Biochemist: The starting design is a nanobody against a gammaproteobacterial 3-dehydroquinate dehydratase.

Target: MTILLIRHTPSNAVPDASPLPLPARVAGHRLACRDCDSLPALVRCLQRAQRSRPALVLIATAAVDAPQWARYGQALRTALEDLPAPYIEMASNDDDALDEHLHPQHAPAARVVCSSGRQDACRLSLAIAAHRLQAVEG

Nanobody: QVQLVESGGGMVQPGGSLRLSCAASGFTFSNYYMSWVRRAPGKGPEWVSTIFYDDGNKNYADSVKGRFTISRDNAKNTLYLQMNSLKPEDTALYYCAAFNLTEAHPHWGQGTQVTVSS

This is the structural model for those sequences.
Amino acid sequence: MTILLIRHTPSNAVPDASPLPLPARVAGHRLACRDCDSLPALVRCLQRAQRSRPALVLIATAAVDAPQWARYGQALRTALEDLPAPYIEMASNDDDALDEHLHPQHAPAARVVCSSGRQDACRLSLAIAAHRLQAVEG
Amino acid sequence: QVQLVESGGGMVQPGGSLRLSCAASGFTFSNYYMSWVRRAPGKGPEWVSTIFYDDGNKNYADSVKGRFTISRDNAKNTLYLQMNSLKPEDTALYYCAAFNLTEAHPHWGQGTQVTVSS
Repeated sequence: MTILLIRHTPSNAVPDASPLPLPARVAGHRLACRDCDSLPALVRCLQRAQRSRPALVLIATAAVDAPQWARYGQALRTALEDLPAPYIEMASNDDDALDEHLHPQHAPAARVVCSSGRQDACRLSLAIAAHRLQAVEG
Repeated sequence: QVQLVESGGGMVQPGGSLRLSCAASGFTFSNYYMSWVRRAPGKGPEWVSTIFYDDGNKNYADSVKGRFTISRDNAKNTLYLQMNSLKPEDTALYYCAAFNLTEAHPHWGQGTQVTVSS
């Protein structure tokens, strides 16, 4: 079983000088990571996830301007609505959240916003995923 | 050995408050993300809240947001859940859970019962 982390990092963004080291596995699930540098690439990543059927999708979002929302928003909303898996959004502020702009019928299982940055949002989201995906009671 | 021991559960009327505690031992508490997870009778586990290894970043399930507050005291190795405006649907066994990225699997306590009824 796989947890899929998709990171939207627009091509004009400054690279993170200290990238977050990611574990190979979380709660017995393999952690796979995909980087997307545009909204069309994000749509394609989500469409691939519809076929590969991960147990959970984590989506790290970035700032997107109004023309990009107008241009790609419908395709992105449809891609989210067609996901067979639950997903968690992670962002540095509420305005970056996909749900805030798209209101898909398939709402996120959690929206994790950390003003300290996306790396902290990612760490918290992985902890939520671990505790959400346990199949066995303690 | 790792131990997580919850306490503070009990019976309370709707609208009431409880504060849950989880005493941790056997590991370096400040290196772990901590969560509360609850289980109603006949249901599977429901994630309630998670907190970073410091008291800064927190997240809540929509069903409890605005009513519950998670906190931790790393000097006392204790996790807390302040539960206000309790509703009958909050009735459950509440578990403390710990997660560290390097270990890749959570640890669980035995749970403390919360019952909200008239």

How does it sit?

Structural biologist: Every structure and outcome here is predicted rather than measured. Numbered sequentially, the nanobody's Tyr33, Phe52 and Phe99 cover a target helix spanning Asp120 to Arg132. Its Ser35 hydrogen-bonds to target His131, and its Asn59 to the backbone of target Arg111.

Biochemist: What does Phe99 to Tyr do in CDR3?

Structural biologist: Predicted stability is about the same, so the parent, our best design so far, stays. The ring keeps target Ala127, Ala130 and His131 but loses Val26 and Leu126, which seem dispensable here.

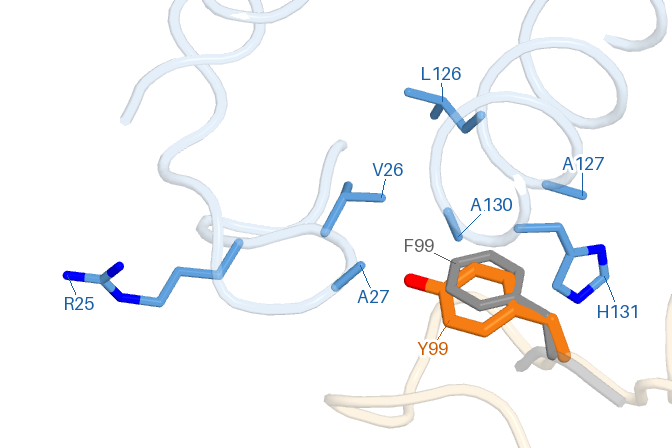
Phe99 to Tyr near target Ala127 and His131, with the old side chain gray, the new orange and the target blue. Dashes in these pictures mark polar contacts in a single prediction; only those that persist from model to model count as bonds in the text.

Biochemist: And Phe52 to Tyr in CDR2?

Structural biologist: That is predicted to destabilize the complex. Phe52 lies against target Asp120, Arg123 and Leu124. A hydroxyl may be hard to accommodate there, but the mutant cannot be placed reliably.

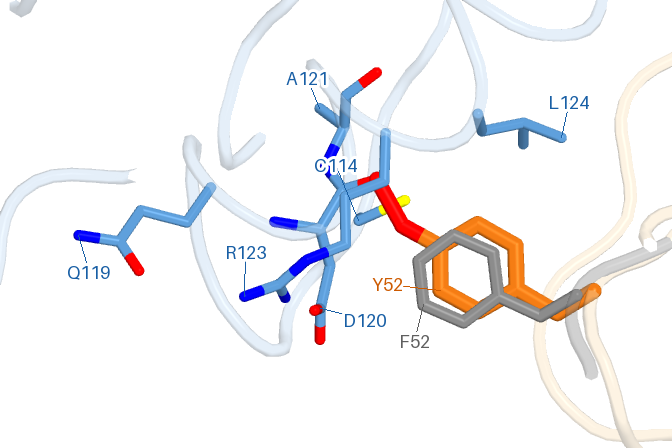
Phe52 to Tyr near target Asp120, Arg123 and Leu124.

Biochemist: What about Asn59 to Trp, Ala97 to Tyr, Ala98 to Gln and Pro106 to Tyr together?

Structural biologist: Strong destabilization is predicted, with no dependable pose. The parent's Ala97 and Pro106 touch target His131, and its Asn59 bonds to the target backbone. Larger residues may crowd these sites, though no single mutation can be blamed.

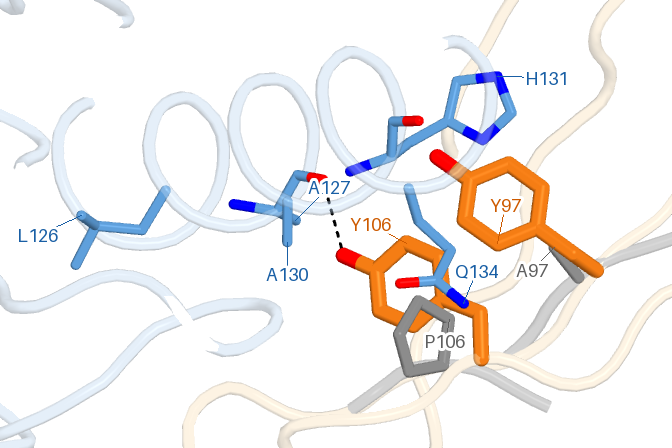
Pro106 to Tyr and Ala97 to Tyr near target His131 and Gln134.

Biochemist: And Tyr33 to Phe in CDR1?

Structural biologist: It is predicted to stabilize the complex and becomes the parent. The ring retains target Arg123 and Ala127 and adds Leu124. Shedding the hydroxyl probably suits this largely nonpolar patch.

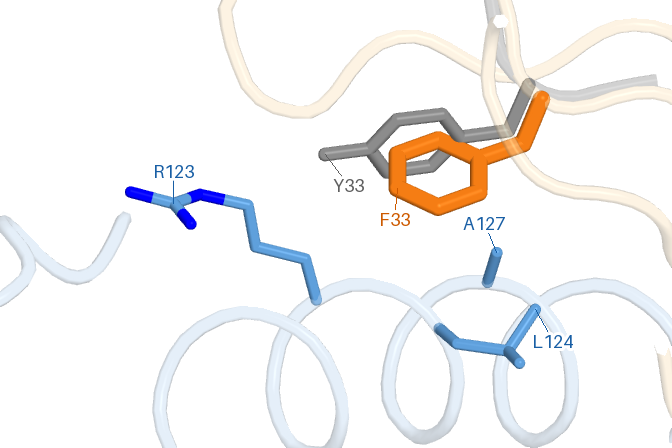
Tyr33 to Phe near target Arg123, Leu124 and Ala127.

Biochemist: How about Tyr53 to Glu, Phe99 to Leu, Thr102 to Tyr and Ala104 to Asp?

Structural biologist: Together they are predicted to stabilize the complex, and all carry forward. Glu53 forms a salt bridge with target Arg123, which the tyrosine only grazes. Leu99 keeps target Ala127 and His131 but covers less surface. Positions 102 and 104, previously without steady partners, hydrogen-bond to the target backbone at Pro21 and Gly28, respectively. The credit belongs to the set.

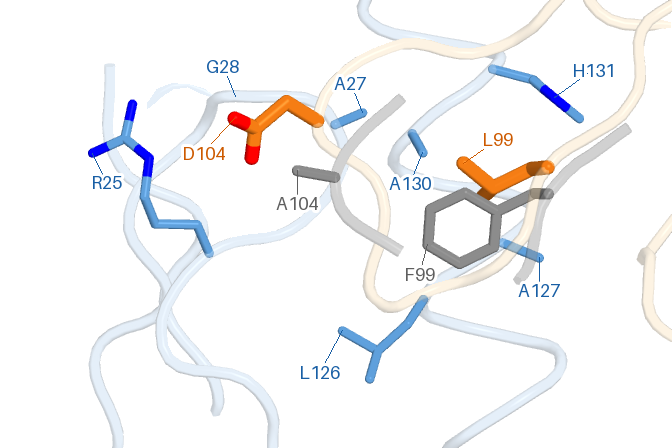
Phe99 to Leu and Ala104 to Asp near target Gly28, Ala127 and His131.

Biochemist: What happens with Ser35 to Asp?

Structural biologist: The complex is predicted to be greatly destabilized. Aspartate still touches target His131 but lacks serine's hydrogen bond, perhaps leaving a charge buried without a partner.

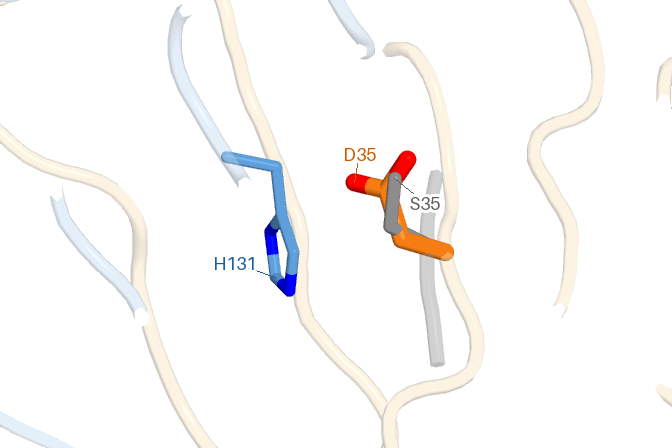
Ser35 to Asp beside target His131.

Biochemist: And Asp104 to Glu?

Structural biologist: No real change in stability is predicted, so Asp104 stays. Both bond to target Gly28 backbone to backbone, which plausibly makes side-chain length unimportant.

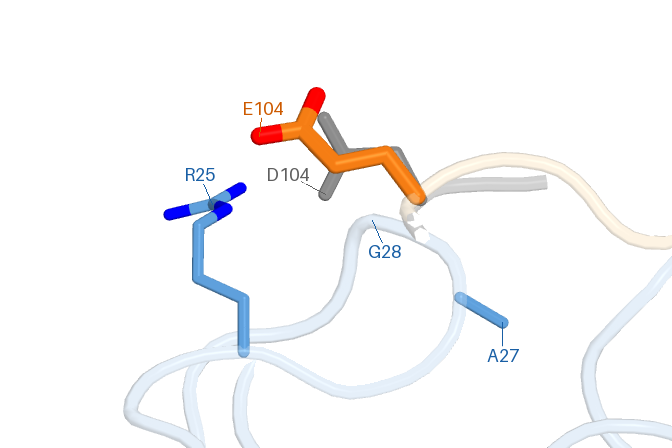
Asp104 to Glu near target Ala27 and Gly28.

Biochemist: Leu99 to Gly?

Structural biologist: This mutation is predicted to destabilize the complex severely. Leucine rests on target Ala127 and His131, whereas glycine hardly reaches the histidine. The binder's Phe33 also loses target Arg123 and Leu124, suggesting that bulk at 99 supports neighboring packing.

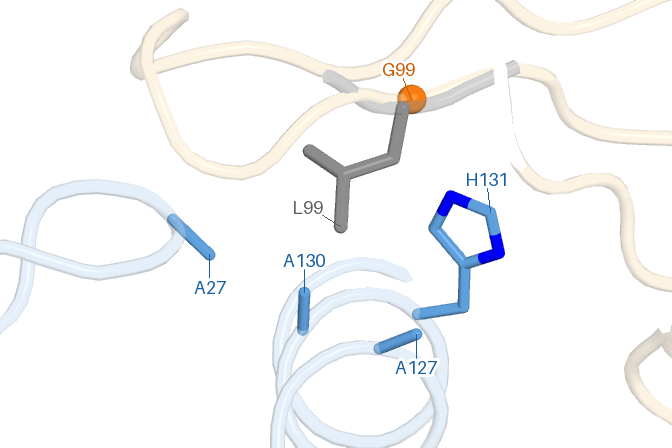
Leu99 to Gly near target Ala127 and His131.

Biochemist: Suppose we combine Asn57 to Met, Asn59 to Tyr, Leu99 to Gln and Leu101 to Arg.

Structural biologist: The prediction is strong destabilization, and the mutant's placement is uncertain. The parent's asparagines hydrogen-bond to target Ser116 and Arg111, while both leucines meet Ala127. Losing those bonds or putting polar groups on that nonpolar surface could be responsible.

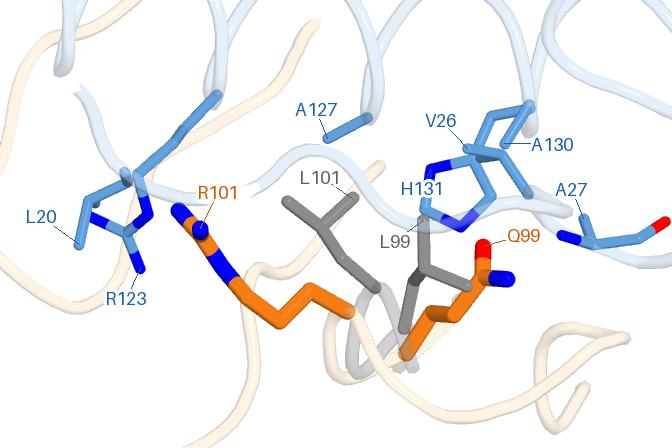
Leu101 to Arg and Leu99 to Gln, overlaid on the parent's pose, near target Arg123, Ala127 and His131.

Biochemist: And Phe52 to Tyr, Glu53 to Tyr, Asn59 to Tyr and Asp104 to Glu?

Structural biologist: They are predicted to destabilize the complex greatly, leaving no trustworthy pose. The mutant removes the charge paired with target Arg123 and the asparagine bonded to Arg111. Alone, Tyr52 is unfavorable in an earlier parent and Glu104 is neutral, but the shares here are unknown.

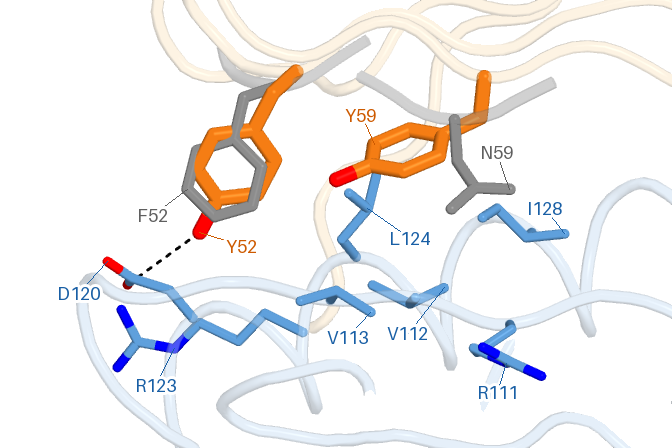
Asn59 to Tyr and Phe52 to Tyr near target Arg111, Leu124 and Ile128.

Biochemist: What does Ser35 to Met do?

Structural biologist: Severe destabilization is predicted. Methionine is probably too long for the spot where serine bonds to target His131, though its own contacts cannot be modelled reliably.

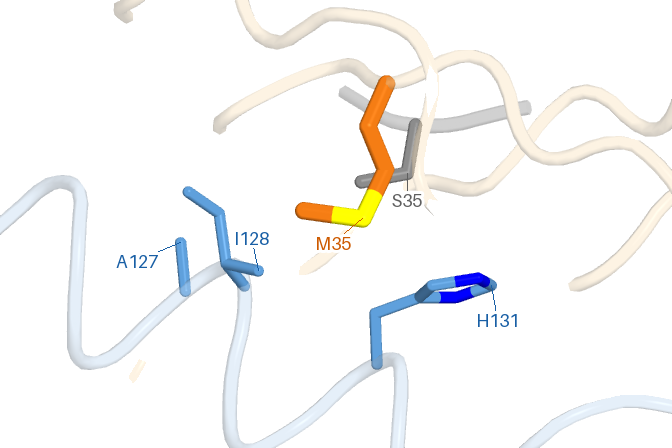
Ser35 to Met near target Ala127, Ile128 and His131.

Biochemist: Asp104 to Ser?

Structural biologist: Predicted stability holds level, and the parent stays. The backbone bond to target Gly28 persists, so the charge appears unnecessary too.

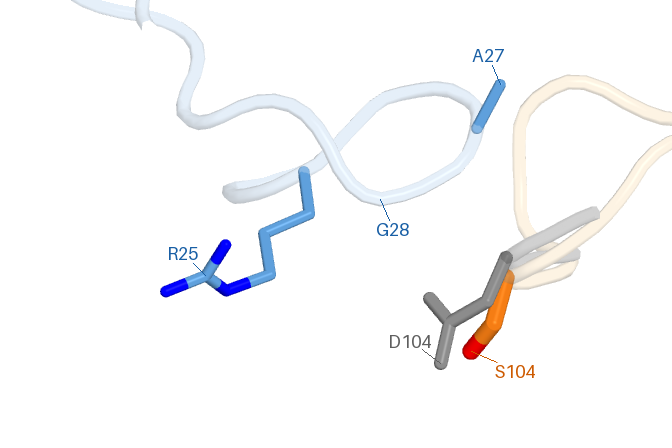
Asp104 to Ser near target Ala27 and Gly28.

Biochemist: How does Glu53 to Asp fare?

Structural biologist: It is predicted to be about neutral, so Glu53 remains. The shorter side chain loses the salt bridge to target Arg123, and the binder's Phe52 and Asn57 lose packing. The contacts don't explain this tolerance, but it cautions against calling the bridge essential.

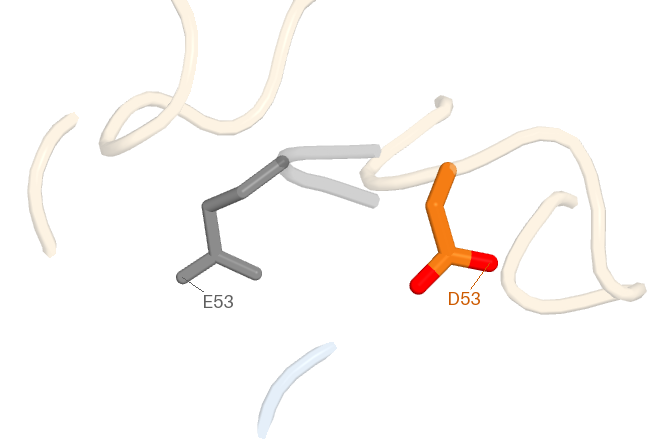
Glu53 to Asp, with the parent overlaid on the mutant's pose and no target residue close enough to draw.

Biochemist: And Tyr102 to Phe?

Structural biologist: The complex is predicted to be about as stable, and Tyr102 stays. The ring still lies on target Pro23, while the lost hydrogen bond to Pro21 seems to matter little.

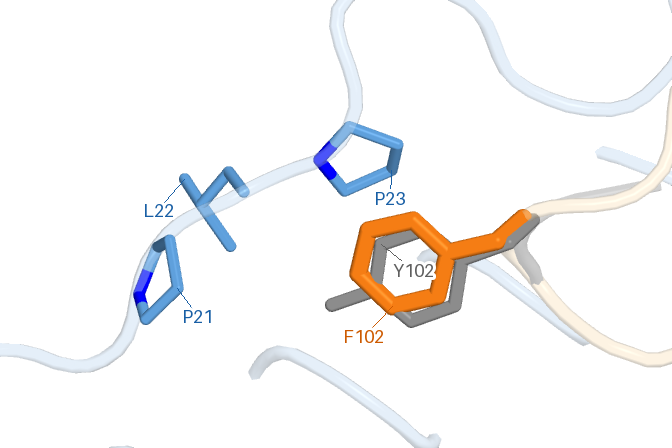
Tyr102 to Phe near target Pro21 and Pro23.

Biochemist: What about Phe33 to Leu?

Structural biologist: That is predicted to destabilize the complex sharply. Leucine keeps target Arg123 but loses Leu124 and Ala127, and other packing along the helix goes too. The site seems to need a ring's reach as well as hydrophobicity.

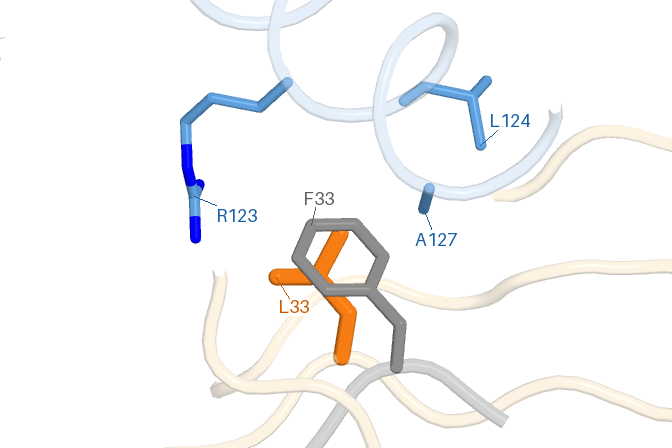
Phe33 to Leu near target Arg123, Leu124 and Ala127.

Biochemist: And Pro106 to Gln in CDR3?

Structural biologist: It is predicted to stabilize the complex and is kept. Proline touches target Ala27 and His131, whereas glutamine lies against Gln134. The binder's Pro45, Leu99 and Leu101 gain target Ala135, Ala130 and Pro23, respectively, although Leu101 loses Ala127 and Asp104 loses its backbone-to-backbone bond. Removing proline's constraint may let the loop resettle.

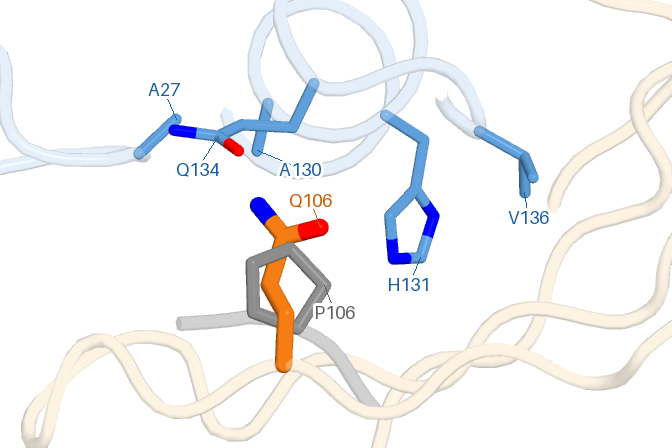
Pro106 to Gln near target Ala27, His131 and Gln134.

Biochemist: Which design is best overall?

Structural biologist: The one carrying Phe33, Glu53, Leu99, Tyr102, Asp104 and Gln106, predicted to form a far more stable complex than the start.

Its sequence: QVQLVESGGGMVQPGGSLRLSCAASGFTFSNYFMSWVRRAPGKGPEWVSTIFEDDGNKNYADSVKGRFTISRDNAKNTLYLQMNSLKPEDTALYYCAALNLYEDHQHWGQGTQVTVSS

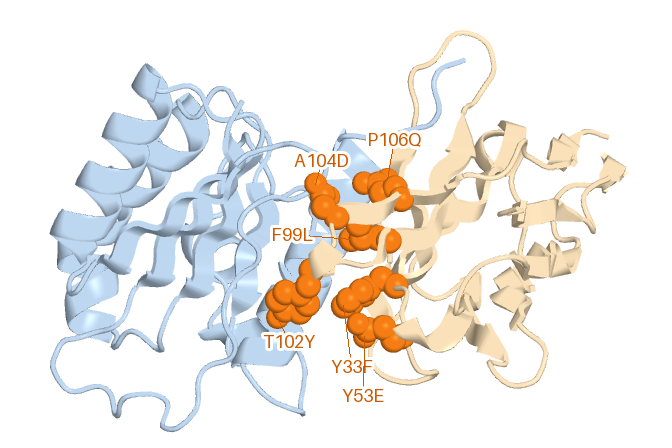
The final complex, with the target pale blue, the binder pale orange and mutated side chains as orange spheres.

Biochemist: So what does this target want from a binder?

Structural biologist: The predictions favor nonpolar cover for its helix: phenylalanine at binder positions 33 and 52, and leucine or a ring at 99. They favor a small, neutral serine at 35 facing target His131, and glutamine over proline at 106. The binder's Asn57, Asn59 and Leu101 look worth keeping, though they change only in groups. Position 53 accepts either acid, 102 tyrosine or phenylalanine, and 104 aspartate, glutamate or serine. Avoid aspartate or methionine at 35, leucine at 33, tyrosine at 52, glycine at 99 and, probably, crowding around target His131.